Design review: a minibinder against a Lysobacter DUF4189 domain-containing protein

Target, a DUF4189 domain-containing protein from Lysobacter: MKKVVLLLAVLVALPTGPSKAEGGCPPGQIPYSGTSLGSCGPIQGVSTPASPGPSWASRWGAIATDDAGAFGIVAEVDSKSAAKAQALKECRDRSTKNKCRLSFAYKNQCAVVVASRTASFSESAATLEEALENANQVCRKSSESECWIYYSGCSLPVRVR
Starting binder, an 83-residue helical minibinder: GKKYTYKELRELLKKEILKKEKEKMKKGEPAMNRAEINSTMQRFLAKLKGIKPSEVAKYLSLKEMDELADELEKMIKELRKKQ

Backbone model:
Amino acid sequence: MKKVVLLLAVLVALPTGPSKAEGGCPPGQIPYSGTSLGSCGPIQGVSTPASPGPSWASRWGAIATDDAGAFGIVAEVDSKSAAKAQALKECRDRSTKNKCRLSFAYKNQCAVVVASRTASFSESAATLEEALENANQVCRKSSESECWIYYSGCSLPVRVR
Amino acid sequence: GKKYTYKELRELLKKEILKKEKEKMKKGEPAMNRAEINSTMQRFLAKLKGIKPSEVAKYLSLKEMDELADELEKMIKELRKKQ
């Protein structure tokens, strides 16, 4: 006859209990120290974690010219089409030749116009220094007169959150 | 800031350039070259308008700046001849 007093080594049921520090608090709360684990309060200085962090908006620029000393130059515009249209309009408003063309549009970069007595050179790059170095190189190769900075500026991302 | 007509800006610019050239003459320095004239013009106009020198291009075309610089070069030559 088996009786079975299975002691039930269930004791093996000695699972490692939950960490002592848990307490079961809702999200955004922590247990009070030195008291029962059932006591919870808000975390001091914690704001609602609804945002994934900062957000950035692209910024556009554009340069237009009539190849006769008139320029349309815009920066920090929130769309490519607006930057292109505004640059062309500014060029037309300033030109006596009424033959403006877009040189380029750019996003999240810097742009320069370097000039000599006989020519101008427009460049964009990730940094102002890089754009200027590129434009100066071309200007010095192409011109007998001294080169100088007519325009420099950046259209870099802006934080919107 | 005060608004200036093109004529007013031109006359103020002429005064500034002549002042700086006279200062160079007192020091025995050579006349301003074209790049120095353009750079000085940009800084002075930017100060009058309360903007960055790199933004003067938004208000003056390269052609207008070249015409002004041509006039300023002639004025410097005349000043240096009389001294």
């Amino acid at each position: 006859m088996k009786k079975v007093v299975l002691l039930l080594a269930v004791l093996v049921a000695l699972p490692t209990g939950p960490s002592k520090a848990e307490g079961g608090c809702p999200p955004g709360q922590i247990p009070y120290s030195g008291t029962s684990l059932g006591s919870c309060g808000p975390i001091q200085g914690v704001s609602t974690p609804a945002s994934p962090g900062p957000s950035w908006a692209s910024r556009w620029g554009a340069i237009a010219t009539d190849d006769a000393g008139a320029f349309g130059i815009v920066a920090e515009v929130d769309s490519k089409s607006a930057a292109k249209a505004q640059a062309l309009k500014e060029c037309r408003d300033r030109s006596t030749k009424n033959k403006c063309r877009l040189s380029f549009a750019y996003k999240n970069q810097c742009a320069v116009v370097v000039a000599s007595r006989t020519a101008s050179f427009s460049e964009s790059a990730a940094t102002l220094e890089e754009a200027l170095e590129n434009a100066n190189q071309v200007c010095r190769k192409s011109s007998e007169s001294e080169c100088w900075i007519y325009y420099s500026g950046c259209s870099l991302p802006v934080r919107v959150r | 800031g005060k608004k200036y007509t093109y004529k007013e800006l031109r006359e103020l610019l002429k005064k500034e350039i002549l002042k700086k050239e006279k200062e160079k003459m007192k020091k025995g320095e050579p006349a301003m070259n074209r790049a120095e004239i353009n750079s000085t013009m940009q800084r002075f106009l930017a100060k009058l308008k309360g903007i960055k020198p790199s933004e003067v291009a938004k208000y003056l075309s390269l052609k207008e700046m070249d015409e002004l610089a041509d006039e300023l070069e002639k004025m410097i030559k005349e000043l240096r001849k009389k001294q």

The structures described here are computed models, and every statement about binding is likewise a computational prediction, not a measurement.

The site on the target combines a strand surface with the loops beside it. Phe71, Ile73, Ala115 and the run from Trp148 to Ser152 lie in strands and offer aromatic and nonpolar surface along with exposed backbone. Gly69, Ser116, Arg117 and Glu146 lie in loops, and Arg94 sits in a helix. Charge is therefore split, with Arg117 positive and Glu146 negative.

In the starting model, the binder's Leu62, in helix 4, sat at the center. It touched target Gly69, Phe71, Ala115, Trp148 and Tyr150, and its backbone hydrogen-bonded to Gly69 and Tyr150. Binder Met65 lay against Trp148 and Tyr150, while binder Asp70 and Glu73 formed salt bridges with Arg117. From helix 2, binder Asn38 and Gln42 met Trp148, and Ala35 met Glu146. Binder Ala57, in helix 3, covered Tyr150 and Tyr151. Each step below was compared with the incumbent, the best design up to that point.

1. The first step combined Ala35→Thr/Glu73→Lys in the starting design. Predicted binding was about the same, and the incumbent stayed. In helix 2, Thr35 replaced alanine's nonpolar contact with target Glu146 by a hydrogen bond. In helix 4, Lys73 lost the salt bridge to target Arg117, but the binder's Asp66 formed one instead. That substitution may explain why so little changed, though the two mutations were not separated.

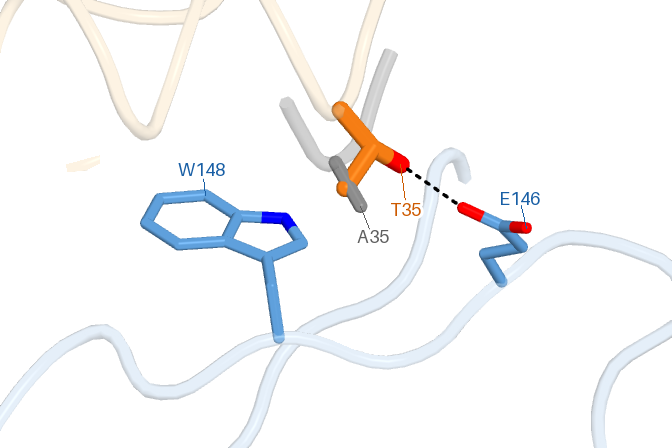
Close-up of Ala35→Thr with target residues Glu146 and Trp148; the old side chain is gray, the new one orange and the target's residues blue. Each close-up shows one of several predicted models, with close polar atoms joined by dashes; the text follows the consensus of the predictions, so the two can differ.

2. Next came Leu62→Trp alone, at the center of the interface. It was a far poorer predicted binder, and the incumbent stayed. Trp62 touched more of the target than leucine had, reaching Arg117, Thr118, Ala119 and Ser120, but the backbone hydrogen bonds to Gly69 and Tyr150 were gone, as was binder Glu73's salt bridge with Arg117. The likely reason is size: the larger ring system seems to have gained surface at the expense of better-placed contacts.

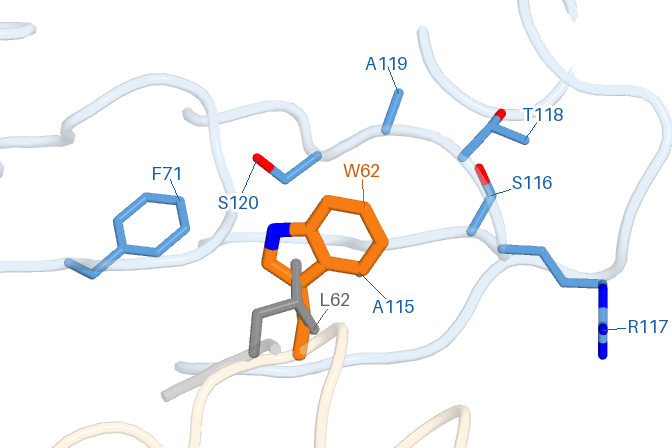
Close-up of Leu62→Trp with target residues Phe71 and Ala115 to Ser120.

3. Asp66→Gln was made alone in helix 4. It was a better predicted binder and became the incumbent. Asp66 had made only slight contact with target Arg117, whereas the side chain of Gln66 hydrogen-bonded to the backbone of Ser116 and Arg117. A longer, uncharged polar side chain probably suits this exposed loop backbone better. The neighboring binder residue Lys63 also settled against Gly69.

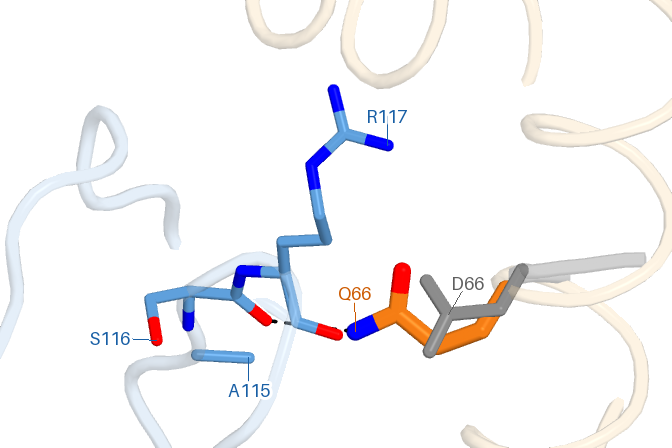
Close-up of Asp66→Gln with target residues Ala115, Ser116 and Arg117.

4. Asn38→Ser/Ala57→Gly/Gln66→Arg were combined in the new incumbent. The trio was predicted to impair binding severely and was not kept. Ser38 still touched target Trp148, and Arg66 extended its hydrogen bonding along the loop to Ala119. Gly57, however, lost the contacts with Tyr150 and Tyr151, and its backbone hydrogen bond moved from Arg94 to Tyr150. Lost nonpolar contact at position 57 is a plausible cause, but this step could not isolate it.

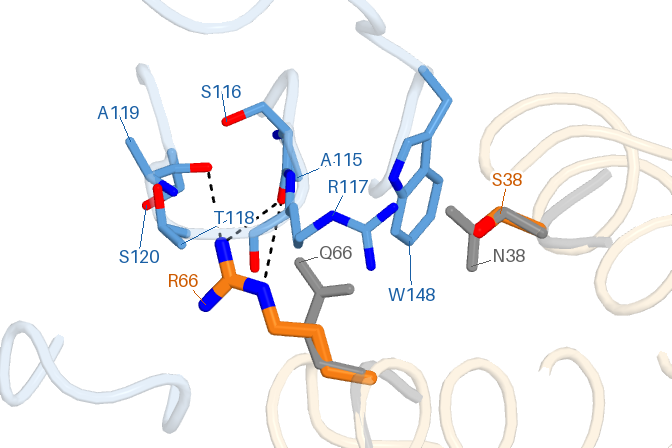
Close-up of Gln66→Arg and Asn38→Ser with target residues Ala115 to Ser120 and Trp148.

5. Gln66→Ala tested position 66 alone. It was a poorer predicted binder, so glutamine remained. Alanine has no polar group in its side chain, and the hydrogen bonds to the backbone of target Ser116 and Arg117 disappeared with nothing in their place. This supports the inference that those bonds helped the incumbent.

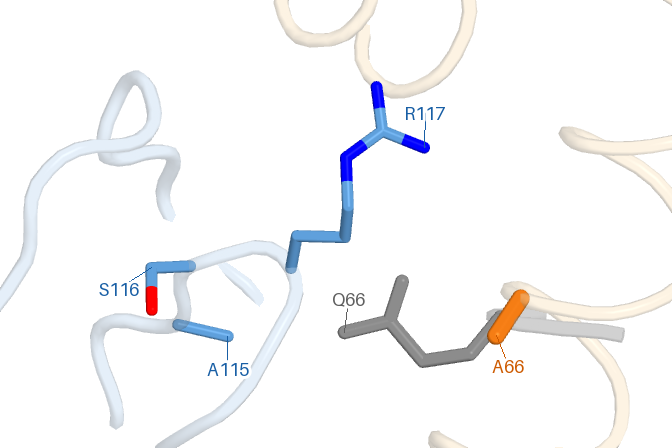
Close-up of Gln66→Ala with target residues Ala115, Ser116 and Arg117.

6. Gln42→Ser/Gln66→Arg changed helices 2 and 4 together. Predicted binding was essentially unchanged, and the incumbent stayed. The shorter Ser42 gave up a hydrogen bond to the backbone of target Ile149 and nearly all contact with Trp148. Arg66 kept glutamine's hydrogen bonds, added one to Ala119 and lay against Arg117 and Thr118. Gains at one position may have offset losses at the other, but the pair doesn't prove it.

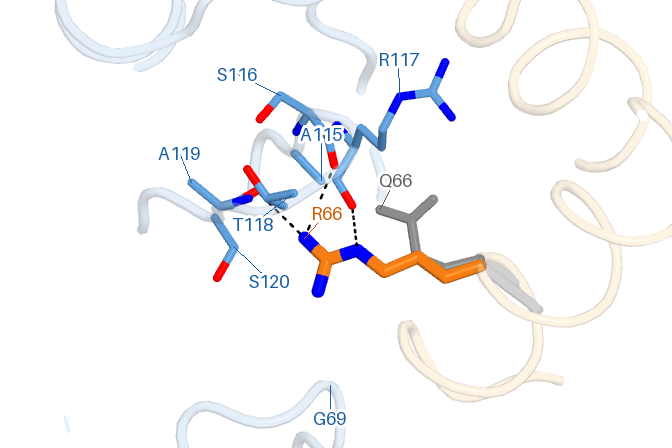
Close-up of Gln66→Arg with target residues Gly69 and Ala115 to Ser120.

7. Ser61→Val was a single mutation in the loop before helix 4. It was a far poorer predicted binder and was set aside. Ser61 had only light contact with target Gly69, Ala70, Arg94 and Tyr150, yet with Val61 the model no longer placed the binder reliably. Valine is bulkier and nonpolar, which may not suit this tight spot; without a dependable pose, the contacts cannot confirm it.

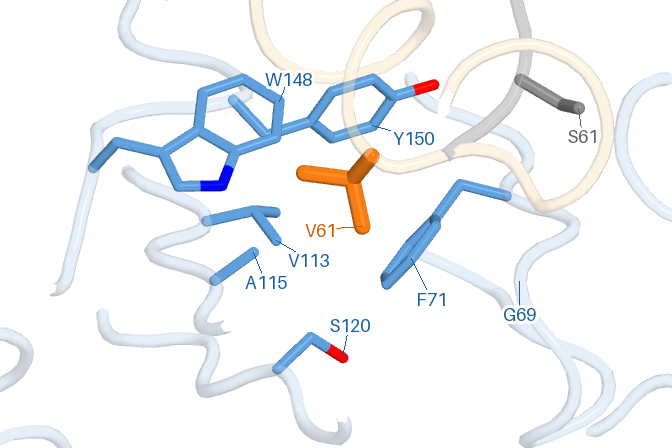
Ser61→Val, with the variant laid onto the earlier design's pose, near target residues Gly69, Phe71, Val113, Ala115, Ser120, Trp148 and Tyr150.

8. Asn38→Leu/Ser61→Tyr/Lys63→Leu put three larger or more nonpolar side chains into the incumbent. The combination was predicted to impair binding severely, and the incumbent stayed. Before the change, binder Asn38 touched target Trp148, and Lys63 both touched Gly69 and paired with it through backbone hydrogen bonding. No trustworthy arrangement was predicted afterward, so the damage can't be assigned to any one mutation.

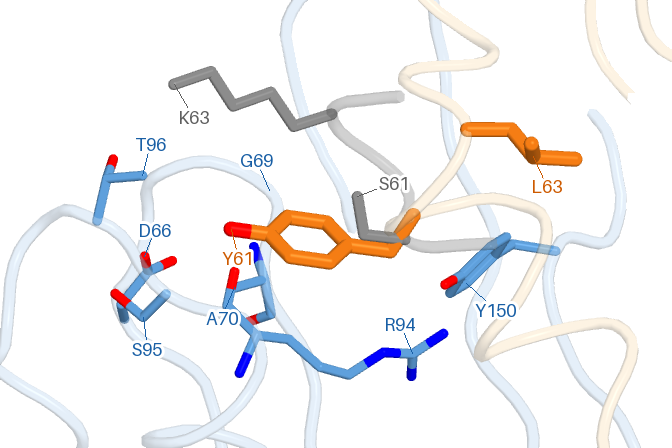
Ser61→Tyr and Lys63→Leu, with the variant laid onto the earlier design's pose, near target residues Asp66, Gly69, Ala70, Arg94, Ser95, Thr96 and Tyr150.

9. Ala35→Ser/Asn38→Ser/Gln66→Arg came next. The result was about level with the incumbent, which was retained. Ser35 kept alanine's contact with target Glu146 and added a hydrogen bond to the backbone of Cys147. Ser38 still met Trp148, and Arg66 again reached along the loop to Ala119. Binder Gln42 lost its contact with Trp148. The extra polar contacts brought no clear predicted benefit, and the contacts alone don't show why.

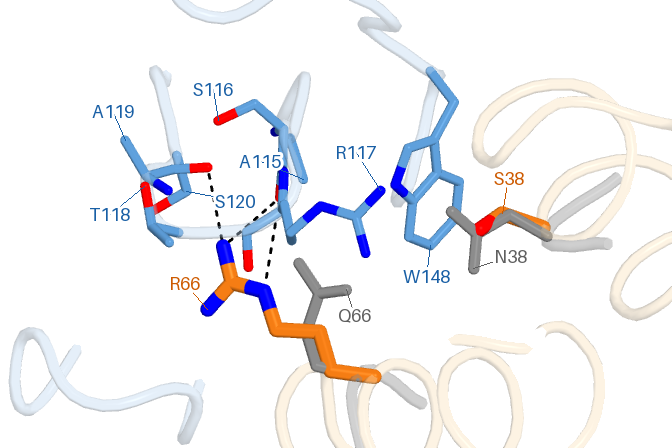
Close-up of Gln66→Arg and Asn38→Ser with target residues Ala115 to Ser120 and Trp148.

10. Ser61→Trp returned to the loop position as a single mutation. It was a far poorer predicted binder, and serine stayed. Trp61 did find contacts, touching target Gly69, Ala115, Ala119 and Ser120, with a backbone hydrogen bond to Trp148. But the binder as a whole had moved to a different pose. The large side chain was probably too big for the original arrangement.

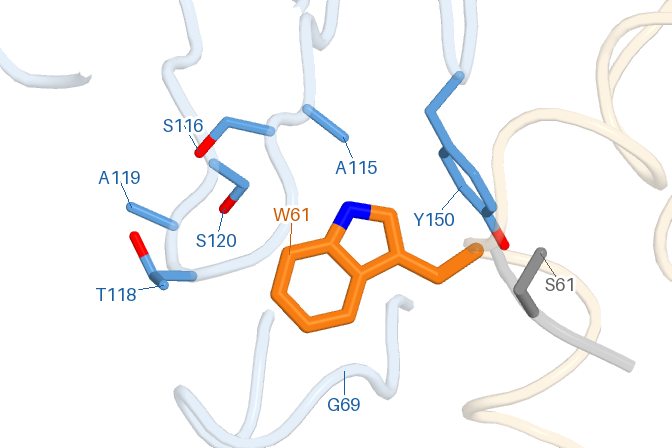
Ser61→Trp, with the old binder laid onto the new pose, near target residues Gly69, Ala115, Ser116, Thr118, Ala119, Ser120 and Tyr150.

11. Asn33→Asp/Ala57→Gly were tried together. The pair was predicted to impair binding severely and was dropped. Asn33 had hydrogen-bonded to target Glu146; Asp33 instead placed a negative charge near that negative residue, which should be unfavorable. Gly57 again lost contact with Tyr150 and Tyr151. Either change could have contributed, and their shares are unknown.

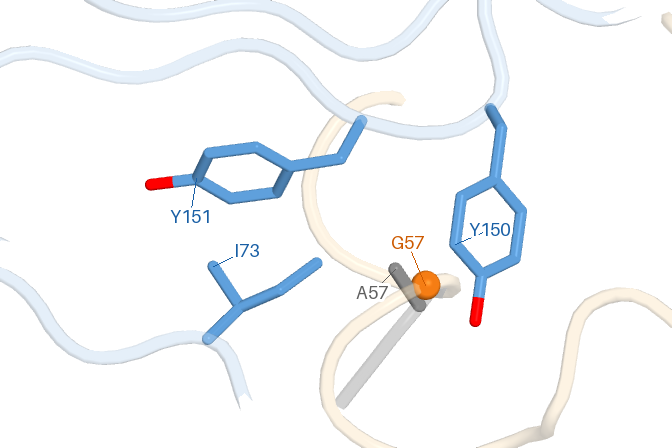
Close-up of Ala57→Gly with target residues Ile73, Tyr150 and Tyr151.

12. Asn38→Ala/Ala57→Pro/Lys74→Glu were made together. The trio was a better predicted binder and became the incumbent. Ala38 still touched target Trp148. Pro57 kept alanine's contacts with Tyr150 and Tyr151, added Ile73 and retained the backbone hydrogen bond to Arg94. Position 74 had no steady contact with the target before or after. Proline's added nonpolar contact may have helped, although binder Gln42 and Ser54 lost their contacts with Trp148 and Ser152, and the three effects weren't separated.

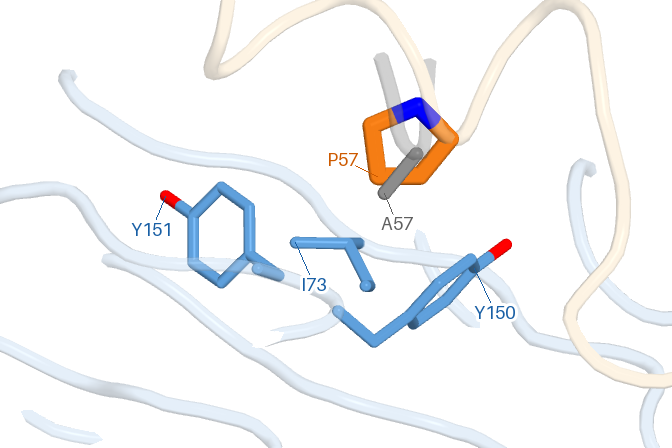
Close-up of Ala57→Pro with target residues Ile73, Tyr150 and Tyr151.

13. Gln42→Met/Lys58→Ile/Ser61→Arg were tested in that design. The result was a poorer predicted binder, and the incumbent stayed. Met42 exchanged hydrogen bonds to the backbone of target Ile149 and Tyr150 for nonpolar contact with Tyr150. Ile58 could not keep lysine's salt bridge with Glu90. Arg61 lay against Ala70 and Arg94, and Pro57 lost its backbone hydrogen bond to Arg94. The lost salt bridge is one likely cost, but the trio leaves the blame shared.

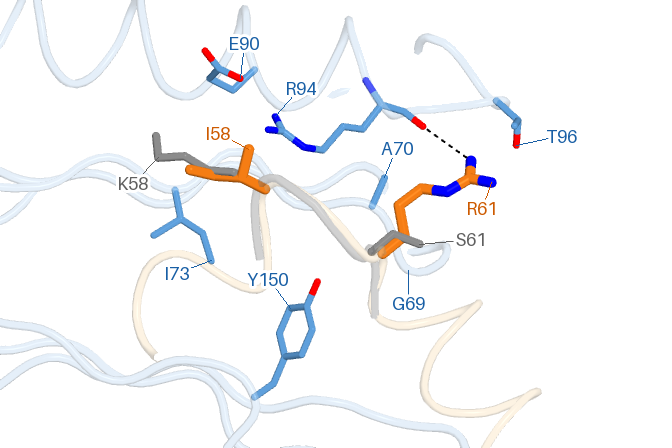
Close-up of Ser61→Arg and Lys58→Ile with target residues Gly69, Ala70, Ile73, Glu90, Arg94, Thr96 and Tyr150.

14. Pro57→Ala/Lys58→Phe/Leu62→Phe altered helix 3 and the central leucine. Together they made a far poorer predicted binder, and none was kept. Ala57 lost proline's contact with target Ile73, while Phe58 touched Ile73 but lost the salt bridge with Glu90. Phe62 kept much of leucine's surface and its backbone bond to Tyr150, but lost contact with Trp148 and the backbone pairing with Gly69. Binder Asn33 and Arg34 also lost their contacts with Glu146 and Arg117. The larger Phe62 may have disturbed the fit, though no mutation was isolated.

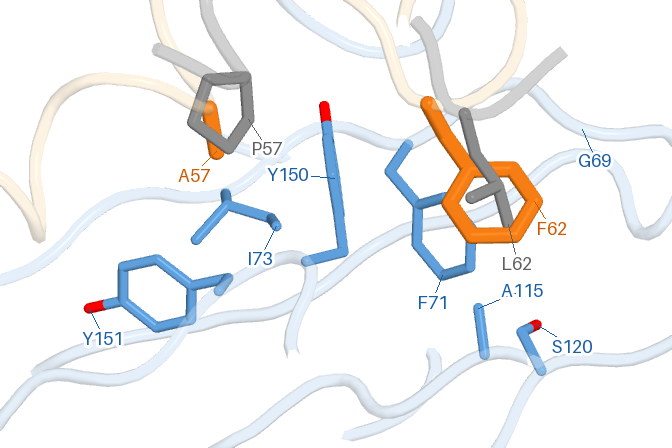
Close-up of Leu62→Phe and Pro57→Ala with target residues Gly69, Phe71, Ile73, Ala115, Ser120, Tyr150 and Tyr151.

15. Lys63→Glu/Met65→Arg/Gln66→Arg changed three helix 4 positions at once. Binding was predicted to be severely impaired, and the incumbent stayed. Lys63 had contacted and paired with target Gly69, Met65 had covered Trp148 and Tyr150, and Gln66 had hydrogen-bonded to the backbone of Ser116. The model gave no dependable pose for the variant. Replacing nonpolar Met65 with a charged residue beside two aromatics is a plausible problem, but not a proven one.

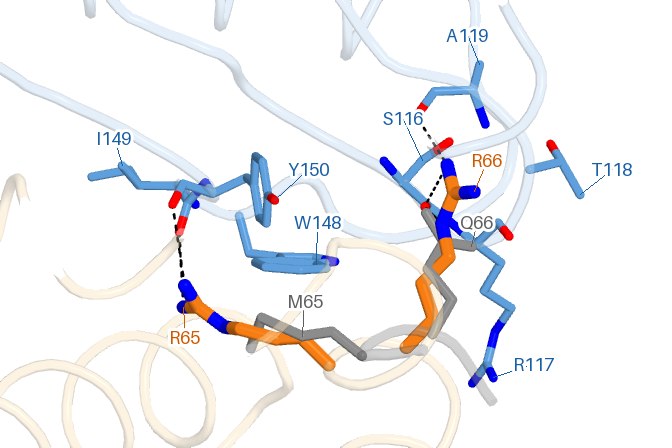
Close-up of Gln66→Arg and Met65→Arg with target residues Ser116 to Ala119 and Trp148 to Tyr150.

16. Gln42→Met/Leu68→Ile were combined in the incumbent. The pair was a better predicted binder and replaced it. Met42 again traded hydrogen bonds to the backbone of target Ile149 and Tyr150 for contact with the Tyr150 side of the site, while position 68 had no steady target contact in either form. Nonpolar methionine probably suits the aromatic surface, but Ile68 may have contributed indirectly. The gain came despite the loss of two binder contacts, Asn33's hydrogen bond to Glu146 and Asp70's salt bridge with Arg117.

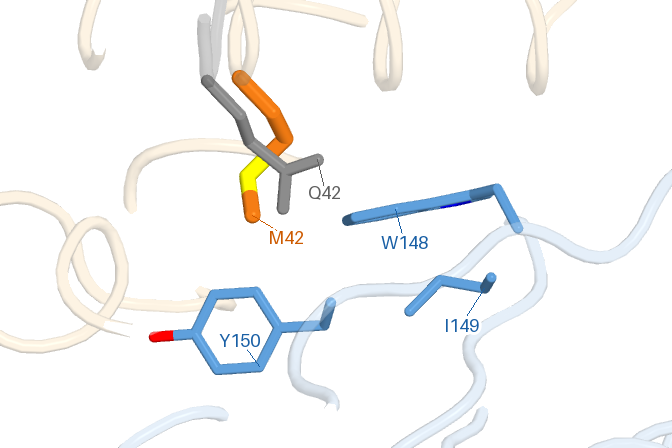
Close-up of Gln42→Met with target residues Trp148, Ile149 and Tyr150.

The last incumbent was the best design overall, and a far better predicted binder than the starting one. It carried Asn38→Ala/Gln42→Met/Ala57→Pro/Asp66→Gln/Leu68→Ile/Lys74→Glu, and its interface was modelled with confidence.

Final binder: GKKYTYKELRELLKKEILKKEKEKMKKGEPAMNRAEIASTMMRFLAKLKGIKPSEVPKYLSLKEMQEIADELEEMIKELRKKQ

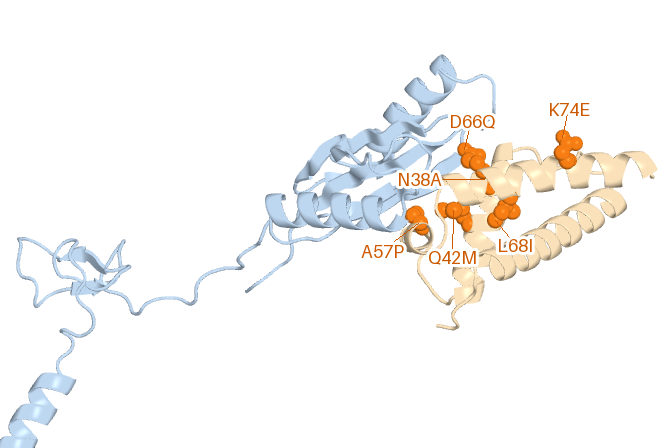
The whole final complex, with the target in pale blue, the binder in pale orange and the side chains that differ from the start as orange spheres.

What this target wants, as far as the predictions show, is a compact nonpolar core with selective polar contacts at its edge. They favor leucine at binder position 62, against Gly69, Phe71, Ala115, Trp148 and Tyr150. Tryptophan there was far worse alone, and phenylalanine failed in a combination. Met65 belongs to the same core, and the one variant that gave it a charge failed, also in a combination.

Position 66 has the clearest polar lesson. Glutamine, reaching the loop backbone at Ser116 and Arg117, was favored over both aspartate and alanine in single mutations. Arginine made more contacts but never brought a predicted gain, and it was always tested with other changes.

Position 61 favors small, polar serine: valine and tryptophan each failed alone, and tyrosine and arginine failed in company. At position 57, proline appeared in an improved design and glycine in two much poorer ones, which favors nonpolar contact with Tyr150 and Tyr151, though never in isolation. Position 42 tolerates change, and methionine's value depended on its partners. A small residue at position 38 can still meet Trp148, but serine's results were mixed and alanine's benefit was not isolated.

Charge deserves care. A negative residue at position 73 can pair with Arg117, while one at position 33 sits badly near Glu146. Keeping Lys58 opposite Glu90 also looks prudent, since both variants that lost it were poorer. Above all, the predictions warn against bulk in tight places and against counting contacts as progress: several variants touched more of the target and were still predicted to bind less well.